The target is a bacterial HEAT repeat domain-containing protein.

Target sequence: MKQSKQPEGLISVLLDSTAEFGDRHDAAMDLAAYDEPAAEQALLRIALDMSSDGELADEAGHSLWETWRRKGRHDADLVARMHPEARKFFEKPSLS

Starting antibody Fv, numbered sequentially along each chain: VH: EVQLVESGGGLVKPGGSLKLSCAASGFTFSDLNMSWVRQTPEKRLEWVAMIRHDGSKKYYPDSVKGRFTISRDNAKNTLYLQMSSLRSEDTAMYYCAREKFSGTLGYWGQGTLVTVSS VL: DIQMTQSPASQSASLGESVTITCLASQTIGLFVAWYQQKPGKSPQLLIYATSLLVDGVPSRFSGSGSGTKFSFKISSLQAEDFVSYYCQQSLLNPLTFGGGTKLEIK

A model of the two together, with the target as the first chain:
Amino acid sequence: MKQSKQPEGLISVLLDSTAEFGDRHDAAMDLAAYDEPAAEQALLRIALDMSSDGELADEAGHSLWETWRRKGRHDADLVARMHPEARKFFEKPSLS
Amino acid sequence: EVQLVESGGGLVKPGGSLKLSCAASGFTFSDLNMSWVRQTPEKRLEWVAMIRHDGSKKYYPDSVKGRFTISRDNAKNTLYLQMSSLRSEDTAMYYCAREKFSGTLGYWGQGTLVTVSS
Amino acid sequence: DIQMTQSPASQSASLGESVTITCLASQTIGLFVAWYQQKPGKSPQLLIYATSLLVDGVPSRFSGSGSGTKFSFKISSLQAEDFVSYYCQQSLLNPLTFGGGTKLEIK
């Protein structure tokens, strides 16, 4: 594996408000593959921000939902505070 | 080169009003969230307003809510802070600031001083 | 609102020493603390975001750590230009809030 700085590079792009939107969106999607706490926290930062672009909040929420499902994580208080486009993934029945 | 230049500060009596302006250049102003932050004579920093890049959302702490209004004119690359019902505790250096990383302020102007004299 | 309690309010140190500044958040904020430097007569400048990520161009002698509610900012090998003021800021939720500041003074 040649990602000596991942997920730090993806986190930096996602959090960078001056980065190209497509790059930020791709970073939100790609971070779902990482179990590092910093990756989850970056997704959460976007998901909790009511000023986020709706498409970015949607992708961050989806990736966060995948991460939490994989880790068995649940946090109703955080879900309640999410941007609506992110929160929707946690209000739907999971595929069982 | 990113530049943020505040203006409109001055002396004002309690209960008075003042409108601050911030001229932005060197970046695409309409792409980025903007904030006003003040620094009191005691050197405390307080975030007093934030506005989304498209103007659709505005946020204030309770200390100024109802008295201050942030606005932006993206055609003129200008950020504003309308202050009313001013109090002595509003005396501060007022900075215009631009978001860099989510929730952080990467670029700040030089500030404009507001003095509310009793 | 999330309160940030920064300590110490002032700190004396000598060139070449290391110092640590602490911020406590009134509720969990994950990794979302930022650190600013303010030189006399100037506006604050962002040094660190997301607890430990350095802004491009910030010297590596600056570092940050912590999580949840307790965060630390460290300057190793203090240089003359470092004896200025520093502020933490929680960057998770509006309204964004700052610590009370730390003035670093040369001994």

All structures and outcomes here are computed rather than measured, with each effect judged by comparing predicted interfaces.

## Step 1: Light-chain 27 and 31

Tyrosine in place of light-chain Gln27 and isoleucine in place of Leu31, both in CDR-L1, are together computed to be favorable. Ile31 rests against the target's Ala38 and Gln41 as leucine did, while Tyr27 loses a marginal contact with the target's Arg81. These contacts do not explain the gain. Both mutations enter the current lead.

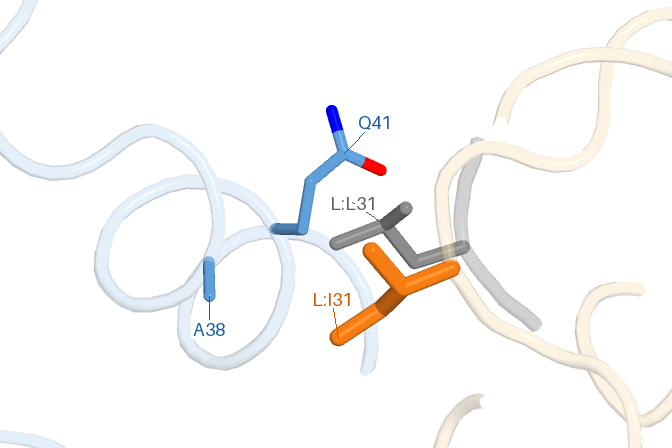
Isoleucine in place of light-chain Leu31 near Ala38 and Gln41, with the old side chain gray, the new one orange and target residues blue. Only one of the repeated predictions is pictured each time, with dashes for its possible hydrogen bonds; the text counts only contacts that most of the models share.

## Step 2: Light-chain 32 and 49

With tryptophan in place of light-chain Phe32 and phenylalanine in place of Tyr49, predicted affinity is far lower. Phe32 lay against the target's Leu15, Gln41 and Arg45, and the framework residue Tyr49 hydrogen-bonded to its Ser12. The variant cannot be placed reliably, so blaming the larger ring or the missing hydroxyl is conjecture.

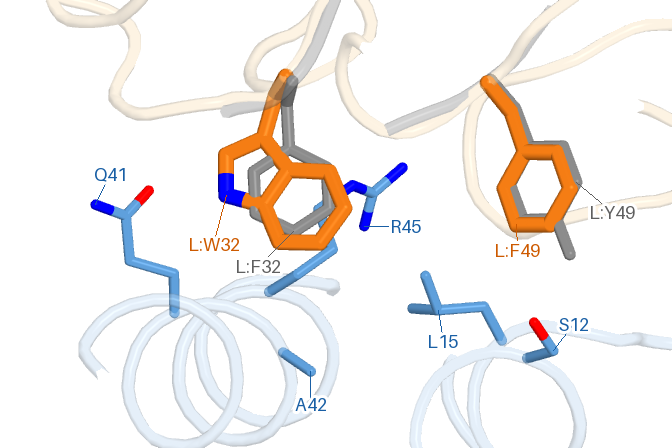
Tryptophan and phenylalanine in place of light-chain Phe32 and Tyr49, with the target's Ser12, Leu15, Gln41 and Arg45.

## Step 3: Heavy-chain 102

The calculation favors alanine in place of heavy-chain Ser102, in CDR-H3. The hydroxyl's hydrogen bond to the target's Leu15 disappears, but the bond between their backbones survives, as does packing against the target's Arg45. Perhaps the hydroxyl did not repay the cost of shedding water. Heavy-chain Lys57 also gains contact with the target's Met50. Ala102 is kept.

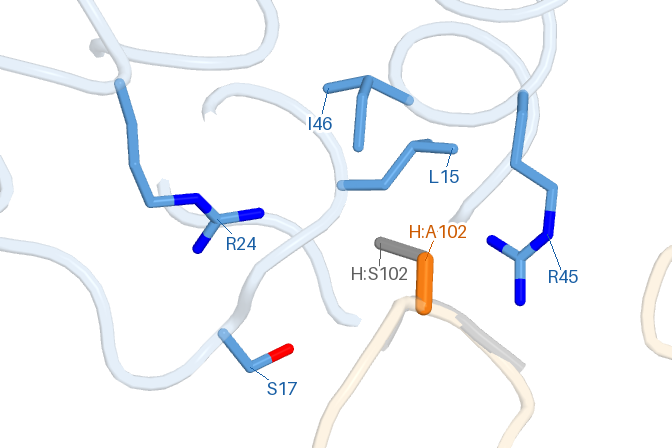
Alanine in place of heavy-chain Ser102, near the target's Leu15 and Arg45.

## Step 4: Heavy-chain 57

Isoleucine in place of heavy-chain Lys57, in CDR-H2, is superior by the score. Lysine leaned on the target's Met50, whereas isoleucine only grazes Met50 and Ser51. Closer packing thus cannot explain the gain, though an uncharged residue may suit the methionine's surroundings. Ile57 joins the current lead.

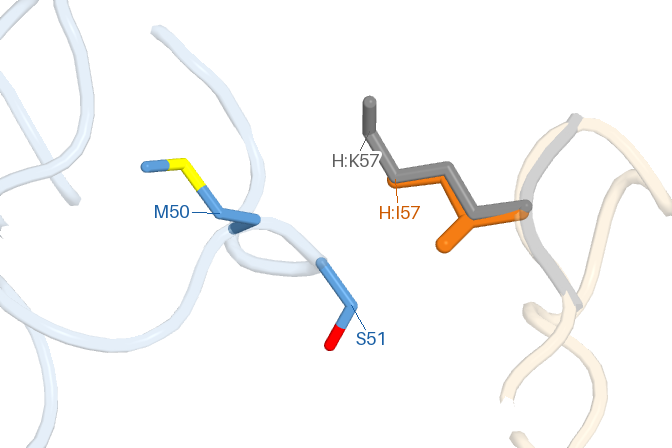
Isoleucine in place of heavy-chain Lys57, beside the target's Met50 and Ser51.

## Step 5: Heavy-chain 59 and 101

Histidine in place of heavy-chain Tyr59, with tryptophan in place of Phe101, is strongly disfavored by the calculation. Phe101 covered the target's Leu15 and Asp16, but Trp101 meets Arg45, Leu48 and Asp49 instead. Position 59 trades faint contact with the target's Met50 and Ser51 for faint contact with Asp77. The larger ring may not fit the original site, although either mutation could drive the rearrangement.

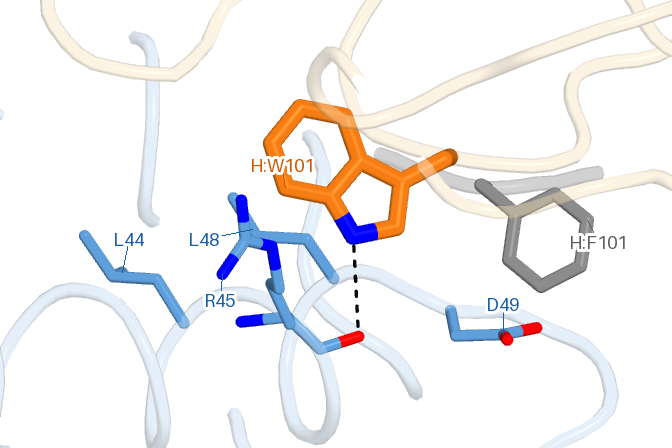
Tryptophan in place of heavy-chain Phe101 near the target's Arg45, Leu48 and Asp49, with the old binder overlaid on the new pose.

## Step 6: Heavy-chain 32

Predicted affinity is lower with arginine in place of heavy-chain Leu32, in CDR-H1. Leucine nestled against the target's Ser17 and Thr18. Arginine still touches Thr18 and bonds to the Ser17 backbone, but heavy-chain Glu99 loses its hydrogen bond to that serine. The long, charged side chain probably disturbs an existing polar network.

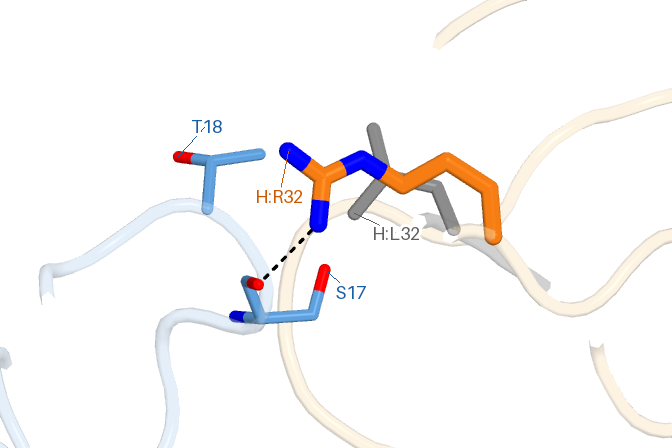
Arginine in place of heavy-chain Leu32, by the target's Ser17 and Thr18.

## Step 7: Heavy-chain 59 and 100

Lysine in place of heavy-chain Tyr59 and histidine in place of Lys100 are computed to be very unfavorable. Tyr59 was peripheral, while Lys100 formed a salt bridge with the target's Asp16 and hydrogen bonds with Ser17 and Thr18. Shorter and mostly neutral, histidine would replace that bridge poorly. No dependable pose emerges, however, and the mutations are not tested separately.

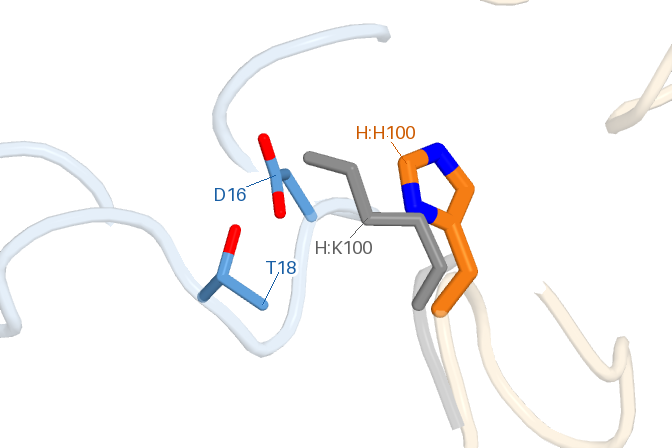
Histidine in place of heavy-chain Lys100 near the target's Asp16 and Thr18, with the variant overlaid on the earlier pose.

## Step 8: Heavy-chain 52 and light-chain 30

Combining lysine in place of heavy-chain Arg52 with valine in place of light-chain Gly30 is far inferior by the score. Lysine keeps the hydrogen bond to the target's Ser51 backbone but loses arginine's packing there. Val30 reaches the target's Pro37, Ala38 and Gln41, where glycine only skimmed Gln41. The antibody shifts, and heavy-chain Leu32 leaves the target's Ser17 and Thr18, a loss that may outweigh the new contacts.

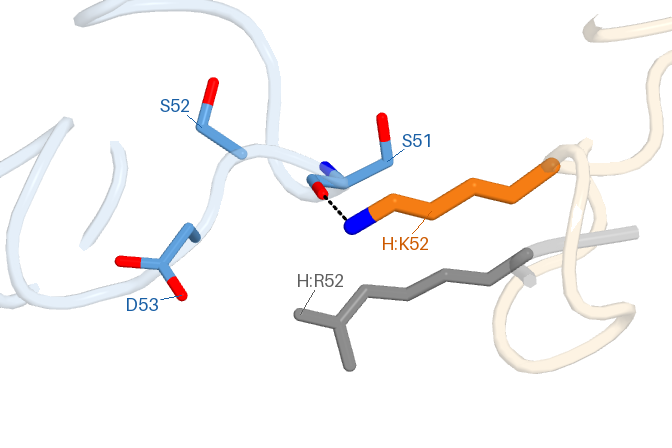
Lysine in place of heavy-chain Arg52, near the target's Ser51, Ser52 and Asp53.

## Step 9: Heavy-chain 99

Aspartate in place of heavy-chain Glu99, in CDR-H3, is disfavored by the calculation. Glutamate both touched and hydrogen-bonded to the target's Ser17, whereas aspartate retains only a bond involving backbone. Heavy-chain Phe101 also loses the target's Leu15. The charge is unchanged, so reach probably matters.

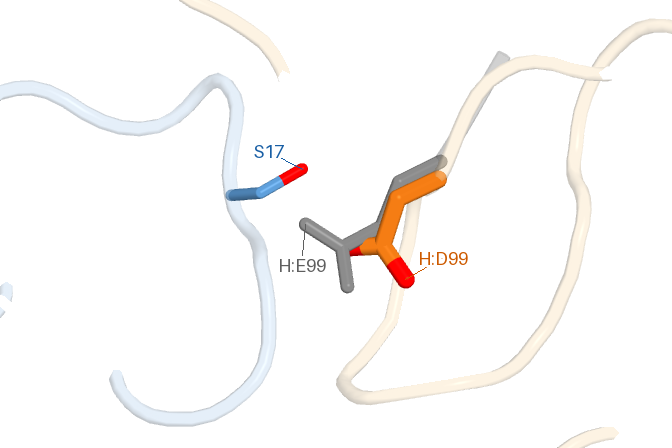
Aspartate in place of heavy-chain Glu99, beside the target's Ser17.

## Step 10: Heavy-chain 103

Isoleucine in place of heavy-chain Gly103 gives much lower predicted affinity. It presses against the target's Arg45, which glycine scarcely reached, but heavy-chain Phe101 again loses the target's Leu15. CDR-H3 may need glycine's small size or backbone freedom to position that ring.

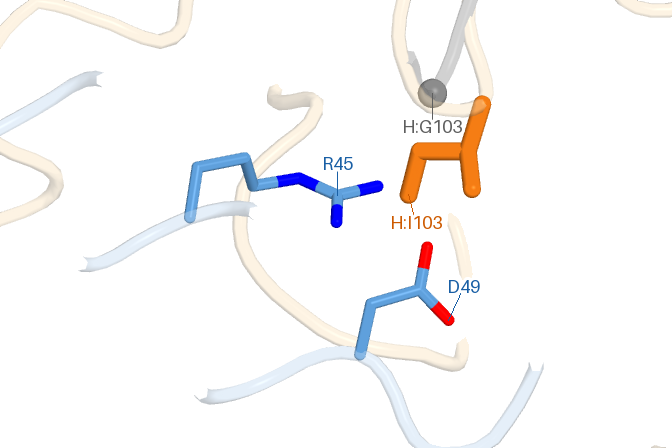
Isoleucine in place of heavy-chain Gly103, near the target's Arg45 and Asp49.

## Step 11: Light-chain 92

Methionine in place of light-chain Leu92, in CDR-L3, is about level by the score. Both hydrophobic side chains merely brush the target's Arg45 and Leu48, so the loss of a backbone hydrogen bond between light-chain Ile31 and the target's Gln41 is the main change, and it appears to cost little. Leu92 stays.

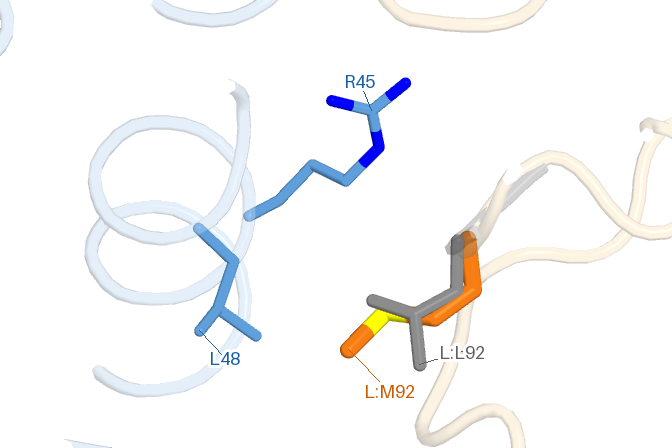
Methionine in place of light-chain Leu92, by the target's Arg45 and Leu48.

## Step 12: Heavy-chain 101 and light-chain 53

The calculation heavily disfavors glutamine in place of heavy-chain Phe101 together with histidine in place of light-chain Leu53. Gln101 touches the target's Leu15 but no longer Asp16, and His53 gives up leucine's contact with the target's Glu8. Heavy-chain Lys100 also loses its salt bridge and hydrogen bonds. The phenyl ring may brace its neighbor, though the pairing leaves this uncertain.

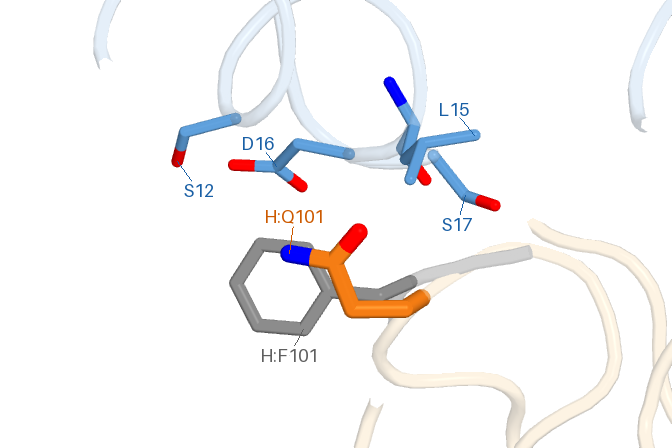
Glutamine in place of heavy-chain Phe101, near the target's Leu15, Asp16 and Ser17.

## Step 13: Heavy-chain 57 and light-chain 27

Phenylalanine in place of heavy-chain Ile57, with aspartate in place of light-chain Tyr27, leaves predicted affinity essentially unchanged. Phe57 sits more fully against the target's Met50 and Ser51, while Asp27 loses a fleeting touch with its Arg81. The added packing brings no net benefit, and neither mutation is kept.

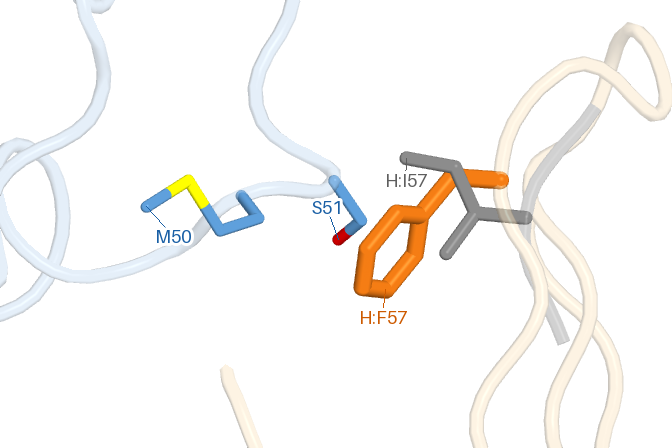
Phenylalanine in place of heavy-chain Ile57, against the target's Met50 and Ser51.

## Step 14: Heavy-chain 31 and light-chain 30

Serine in place of heavy-chain Asp31 and tyrosine in place of light-chain Gly30 are favored by the calculation. Neither aspartate nor serine holds a lasting contact, but Tyr30 lies against the target's Gln41 and Leu44. Its ring plausibly covers helix surface that glycine left open, although serine may contribute indirectly. Both enter the current lead.

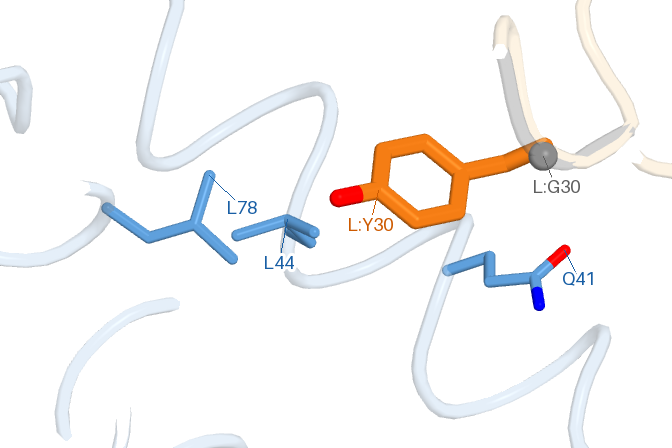
Tyrosine in place of light-chain Gly30, near the target's Gln41, Leu44 and Leu78.

## Step 15: Heavy-chain 104 and light-chain 27

Valine in place of heavy-chain Thr104, with glutamine in place of light-chain Tyr27, is computed to be neutral. Neither position engages the target consistently before or after, suggesting that Tyr27 matters little. The current lead stands.

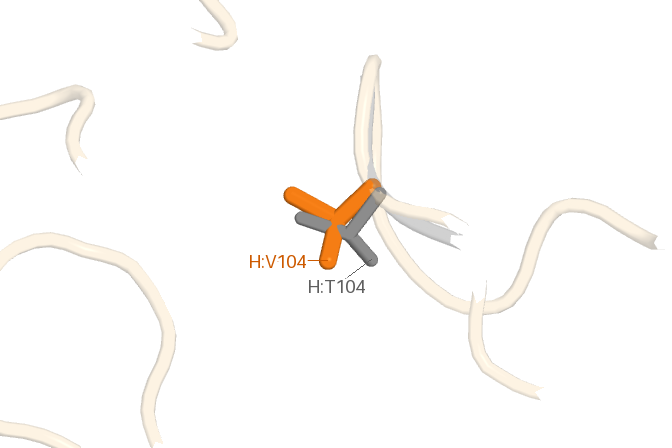
Valine in place of heavy-chain Thr104, with no target residue close enough to be drawn.

## The resulting design

The design from step 14 is the best overall, with a confidently modelled interface and predicted affinity far above the start. It carries heavy-chain Ser31, Ile57 and Ala102, and light-chain Tyr27, Tyr30 and Ile31.

Its sequence: VH: EVQLVESGGGLVKPGGSLKLSCAASGFTFSSLNMSWVRQTPEKRLEWVAMIRHDGSIKYYPDSVKGRFTISRDNAKNTLYLQMSSLRSEDTAMYYCAREKFAGTLGYWGQGTLVTVSS VL: DIQMTQSPASQSASLGESVTITCLASYTIYIFVAWYQQKPGKSPQLLIYATSLLVDGVPSRFSGSGSGTKFSFKISSLQAEDFVSYYCQQSLLNPLTFGGGTKLEIK

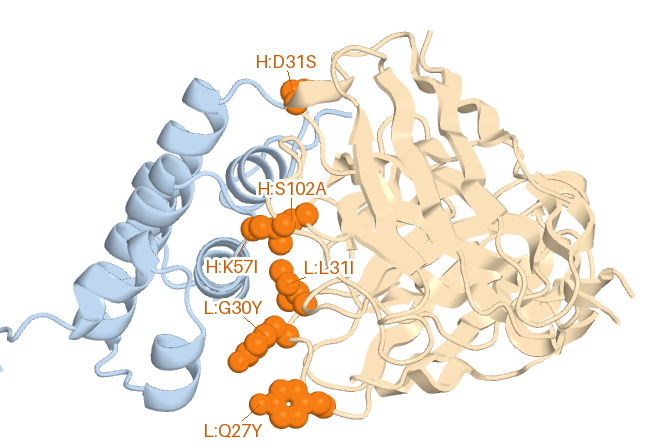
The final complex, with the target pale blue, the binder pale orange and side chains that differ from the start as orange spheres.

Along the target's Leu15 to Thr18, the predictions favor heavy-chain Leu32 for packing, the long acidic Glu99, the salt-bridging Lys100 and the phenyl ring of Phe101, followed by small residues at 102 and 103. Near the target's Met50 and Ser51, they favor keeping heavy-chain Arg52 and a hydrophobic residue at 57.

Against the target's helices, the favored design uses light-chain Tyr30, Ile31 and Phe32 to cover the surface around Gln41, Tyr49 and Leu53 to meet Ser12 and Glu8, and the Ser91 backbone to bond to Arg45. Support for several of these choices comes only from paired mutations.

The predictions argue against arginine at heavy-chain 32, a shorter acid at 99, bulk at 103, and new contacts gained at the expense of the grip on the target's Leu15 to Thr18.